Q: What is the target, and where does the binder sit?

A: It is a DUF4913 domain-containing protein from an unclassified Streptomyces, possibly just one domain of it. The site is mostly helical and mixes aromatic, aliphatic and polar side chains. All structures here are computed, and each effect on binding is a model's judgment of the interface, not a measurement.

Q: The target sequence is: MEGSAYAHSLRQLTLWTHHVLLPVYGREVTSAAPWCARWWEHPEAVALLHGLWLAWGDLTGPGSTMTGPANWHRDYLYNVLDHLRAPQGPFAGCKPNTHRPKESPTVAAVDPFGPVPPPA

The starting design, an 86-residue helical minibinder, is: PNPELEALYRSYSRELARSKEFLFSHGLSLRNFERFVEALMRMAREEMERVLAEDPGAREQFERLLRRLEEEAERAVREFARRRAQ

What does L28Q do, in the loop after the binder's first helix?

A: It is predicted to improve binding and enters the parent sequence, the best design so far. Gln28 lies against the target's Pro23 and Val24, just as leucine does. The contacts don't explain the gain, though a polar tip may suit a partly exposed loop.

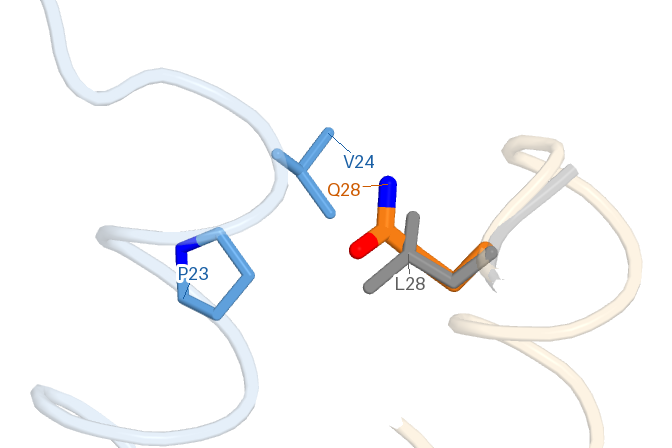
L28Q beside the target's Pro23 and Val24, with the old side chain gray, the new one orange and target residues blue. Throughout, dashed lines are the polar contacts of just the one model drawn; the text counts only contacts that most of the models share.

Q: What about E15T, R18E and H26Y together, in the first helix?

A: Predicted affinity decreases sharply, so the parent stays. Position 15 trades contact with the target's Trp53 for a hydrogen bond to Gln12. Position 18 keeps the target's Trp56 but loses Pro62, while Tyr26 keeps Val24 and adds His73. The binder's Met43 also leaves the target's Thr14. No single mutation can be blamed.

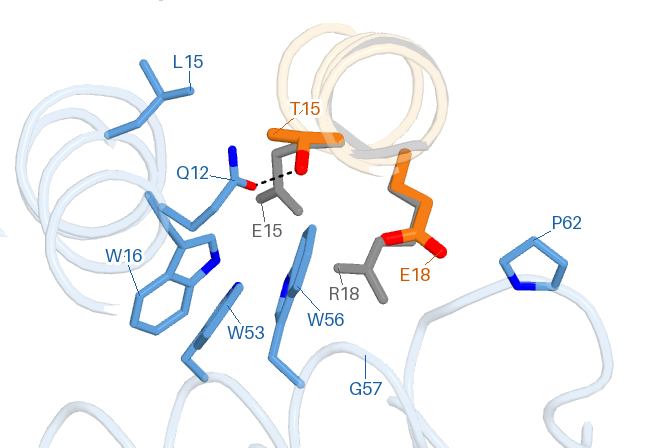
R18E and E15T near the target's Gln12, Trp53, Trp56 and Pro62.

Q: And E15V alone?

A: It is expected to hurt. Glu15 rests on the target's Trp53, whereas valine only grazes Gln12 and Leu15, probably because it is too short. Elsewhere, the binder's Phe36 loses the target's Val20, and the salt bridge to the target's Arg11 passes from Glu46 to Glu47.

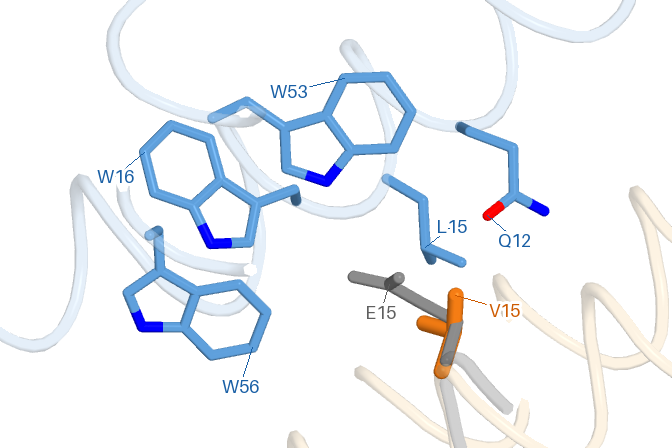
E15V among the target's Gln12, Leu15 and Trp53.

Q: How does E15Y fare?

A: It comes out far behind in the prediction. The model cannot place this variant with confidence, so no new contacts can be read. A rigid ring may not fit where flexible glutamate meets the target's Trp53.

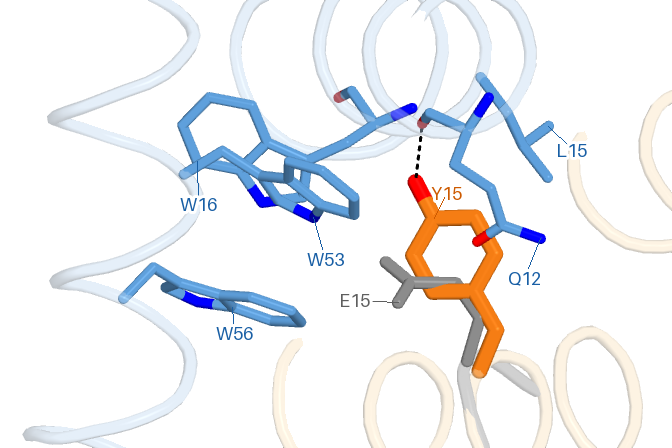
E15Y with the target's Gln12, Trp16 and Trp53.

Q: What does R50D do, in the second helix?

A: Predicted affinity is essentially unchanged, and the parent keeps Arg50. That arginine sits near the target's Arg11, another positive charge, while aspartate hardly reaches it. Removing the apparent repulsion brings no gain, perhaps because solvent already screens it.

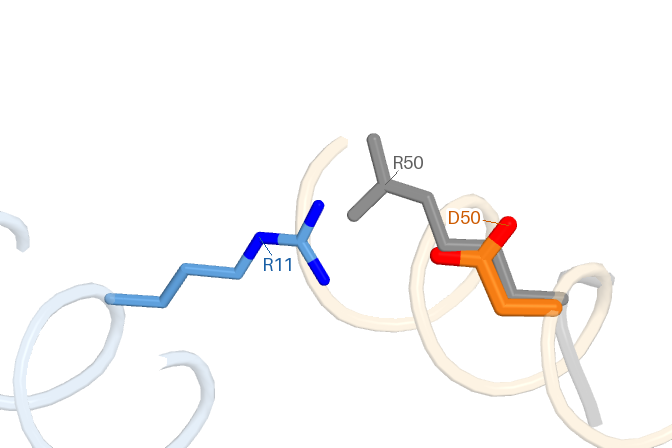
R50D next to the target's Arg11.

Q: What about R18W, in the first helix?

A: It is predicted to impair binding. Arg18 lies against the target's Trp56 and Pro62, and tryptophan keeps both and adds Gly57. The contacts therefore don't account for the loss, though arginine's charge or flexibility may matter.

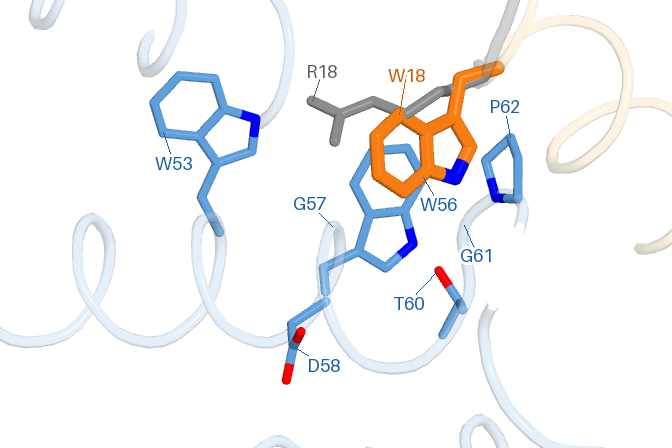
R18W near the target's Trp56, Gly57 and Pro62.

Q: And A39L, in the second helix?

A: This is expected to hurt badly. Ala39 sits against the target's His19, and leucine touches Leu15 as well. However, the binder's Tyr12 loses that same Leu15, and its Met43 loses Thr14. The extra bulk seems to disturb the neighboring packing.

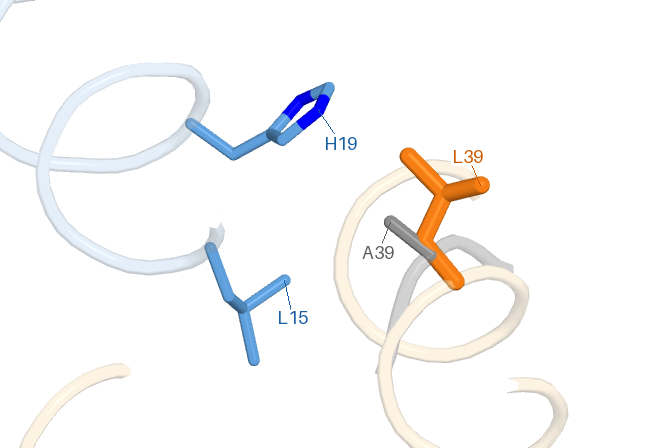
A39L beside the target's Leu15 and His19.

Q: What happens with Q28N, in the loop?

A: Predicted affinity decreases. Asparagine keeps the amide but is one carbon shorter, and only brushes the target's Pro23 and Val24. Leucine and glutamine both rest on that pair, which suggests the position needs enough carbon surface to cover it.

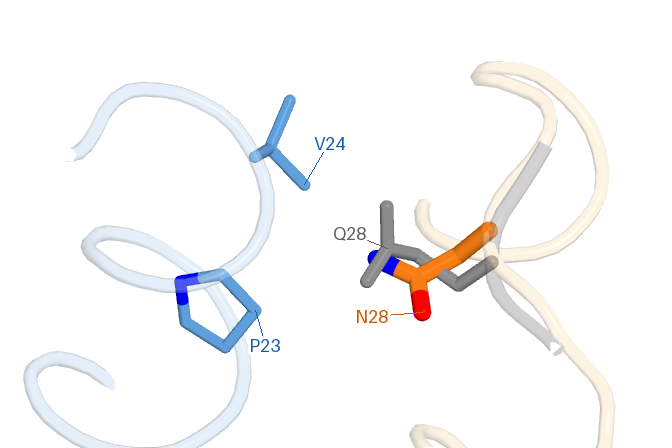
Q28N with the target's Pro23 and Val24.

Q: How does M43F fare, in the second helix?

A: It comes out ahead in the prediction and joins Gln28 in the parent sequence. Both side chains contact the target's Arg11, Thr14 and Leu15. With the partners unchanged, the likely explanation is that a broad, rigid ring covers their nonpolar parts more fully.

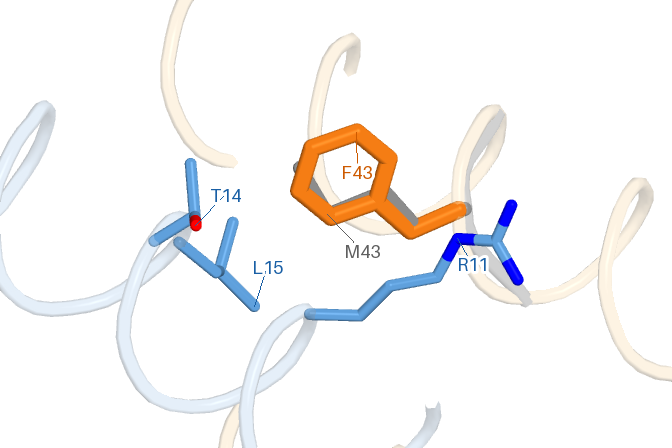
M43F against the target's Arg11, Thr14 and Leu15.

Q: What about F22Y in the first helix, with R35I and E47R in the second?

A: The variant is predicted to impair binding severely, and its position on the target is uncertain. In the parent, Phe22 nestles among the target's Val20, Tyr25 and Trp56, Arg35 skims His19, and Glu47 hydrogen-bonds to His8 and touches Arg11. Burying a hydroxyl or setting arginine beside arginine could each be costly, but the effects cannot be separated.

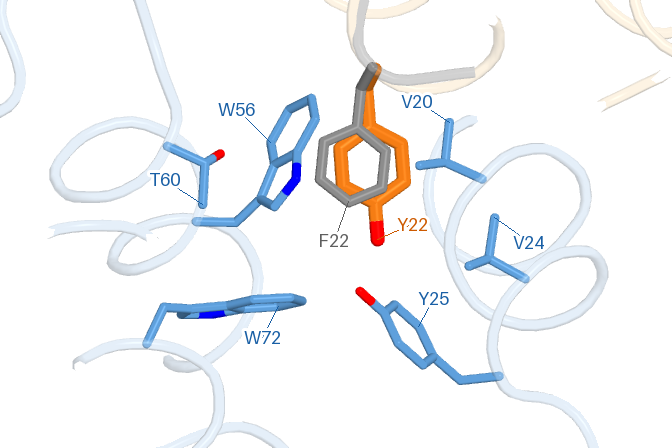
F22Y, with the variant laid onto the earlier design's pose, near the target's Val20, Tyr25 and Trp56.

Q: And F22L alone?

A: Predicted affinity decreases steeply. Leucine still meets the target's Val20 and Trp56 but no longer Tyr25. Being hydrophobic is apparently not enough, as this aromatic patch seems to need the size and flat face of phenylalanine.

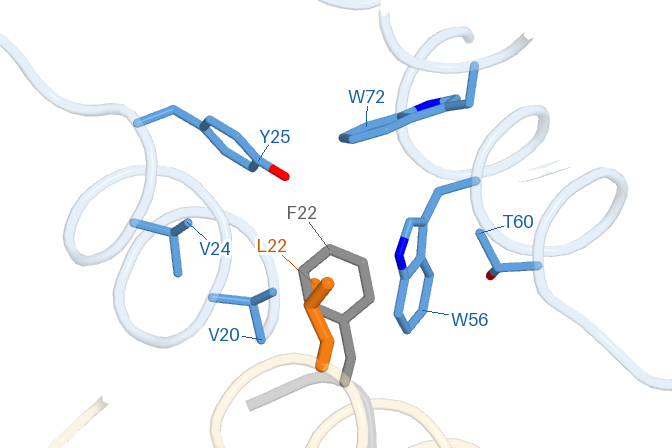
F22L among the target's Val20, Tyr25 and Trp56.

Q: What does Y12N do, in the first helix?

A: It is expected to hurt. Tyr12 spreads across the target's His8, Gln12 and Leu15, while asparagine offers only a hydrogen bond to Gln12. That bond, which competes with water, probably cannot replace the ring's packing.

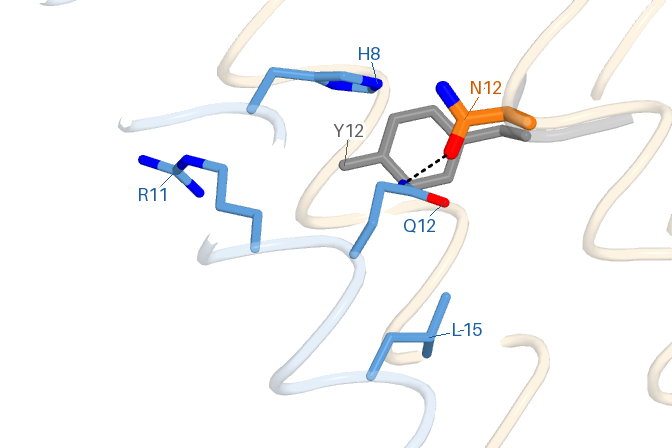
Y12N near the target's His8, Gln12 and Leu15.

Q: What about L8I, E15A and L23H, all in that helix?

A: Together they come out behind in the prediction. Position 8 loses the target's His8, and position 15 leaves Trp53 and just grazes Gln12. Position 23 swaps packing on the target's Val20 for a hydrogen bond to the His19 backbone. The binder's Phe22 and Gln28 also lose Tyr25 and Pro23, respectively. Thinner packing is a plausible cause, but no one mutation is isolated.

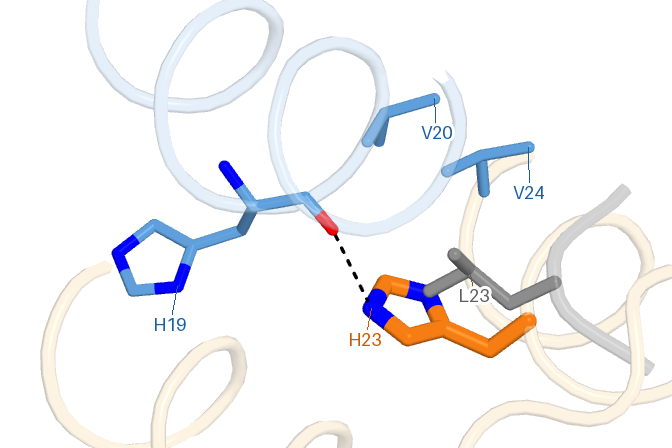
L23H beside the target's His19, Val20 and Val24.

Q: And R35K and E47D in the second helix, with A73V in the third?

A: Predicted affinity increases, and all three enter the parent sequence. Asp47 keeps glutamate's hydrogen bond to the target's His8 and its contacts with His8 and Arg11, and adds a salt bridge to Arg11. Lys35 skims the target's His19 as arginine does, and position 73 has no lasting target contact either way. The salt bridge is an attractive explanation, but the credit belongs to the set.

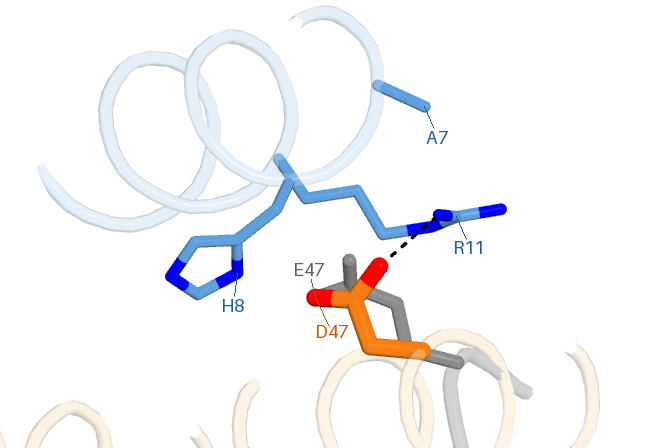
E47D with the target's Ala7, His8 and Arg11.

Q: How does F43S fare?

A: It is predicted to impair binding. Of the target's Arg11, Thr14 and Leu15, serine retains only Arg11, and the binder's Asp47 stops packing against that arginine. With phenylalanine ahead of methionine, this suggests the position rewards a large nonpolar surface.

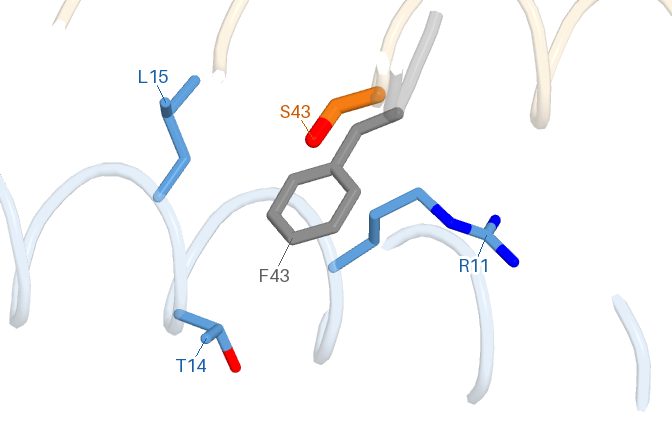
F43S near the target's Arg11, Thr14 and Leu15.

Q: What about H26E, near the end of the first helix?

A: Predicted affinity decreases. Both side chains touch the target's Val24, but a negative charge may be a poorer neighbor for valine than a ring. The binder's distant Asp47 also loses its hydrogen bond and packing with the target's His8, which could reflect a shifted pose.

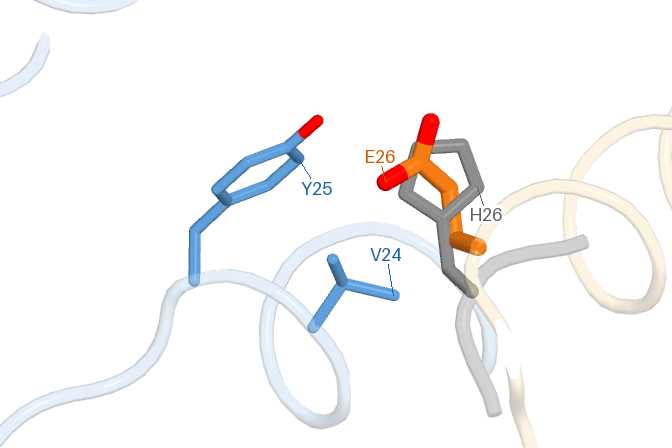
H26E beside the target's Val24 and Tyr25.

Q: And E15M?

A: It comes out level in the prediction, so Glu15 stays. In this parent, glutamate both rests on and hydrogen-bonds to the target's Trp53. Methionine loses the bond but touches Gln12, Trp16 and Trp53. The binder's Arg18 gains a hydrogen bond to the target's Thr60, while its Phe36 loses Val20. Set beside valine and tyrosine, this suggests that a long, flexible side chain matters more here than charge.

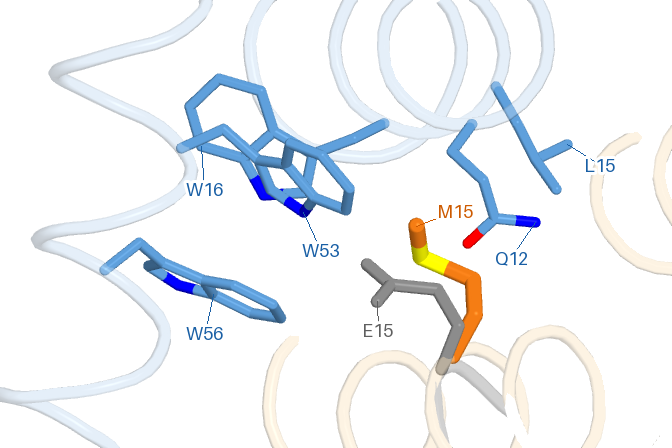
E15M among the target's Gln12, Trp16 and Trp53.

Q: Which design is best overall?

A: The one carrying L28Q, R35K, M43F, E47D and A73V. It comes out far ahead of the start in the prediction, with a confidently modelled interface.

Its sequence is: PNPELEALYRSYSRELARSKEFLFSHGQSLRNFEKFVEALMRFAREDMERVLAEDPGAREQFERLLRRLEEEVERAVREFARRRAQ

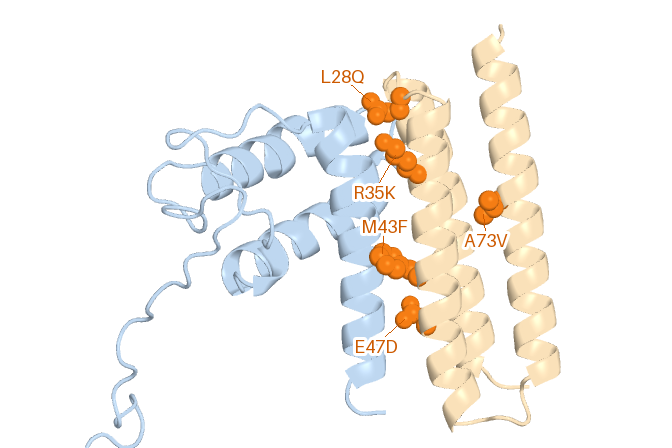
The whole final complex, with the target pale blue, the binder pale orange and side chains that differ from the start as orange spheres.

Q: What does this target want from a binder?

A: The predictions favor aromatic rings at three binder positions: Phe22 against the target's Val20, Tyr25 and Trp56, Phe43 over Arg11, Thr14 and Leu15, and Tyr12 across His8, Gln12 and Leu15. The binder's Leu8, Leu23, Phe36 and Leu40 add nonpolar contacts, though none is varied alone.

Binder position 15 does best with a long, flexible side chain that reaches the target's Trp53, and position 39 with small alanine against His19. Arg18 suits the target's Trp56 and Pro62, His26 its Val24, and Gln28 its Pro23 and Val24. Acidic residues at binder positions 46 and 47 pair with the target's Arg11, while reversing the charge at 50 makes little predicted difference.

The predictions argue against shrinking the rings at 12, 22 or 43, shortening 15 or 28, adding bulk at 15, 18 or 39, and placing glutamate at 26. An extra contact or hydrogen bond is not expected to help when it costs the packing already there.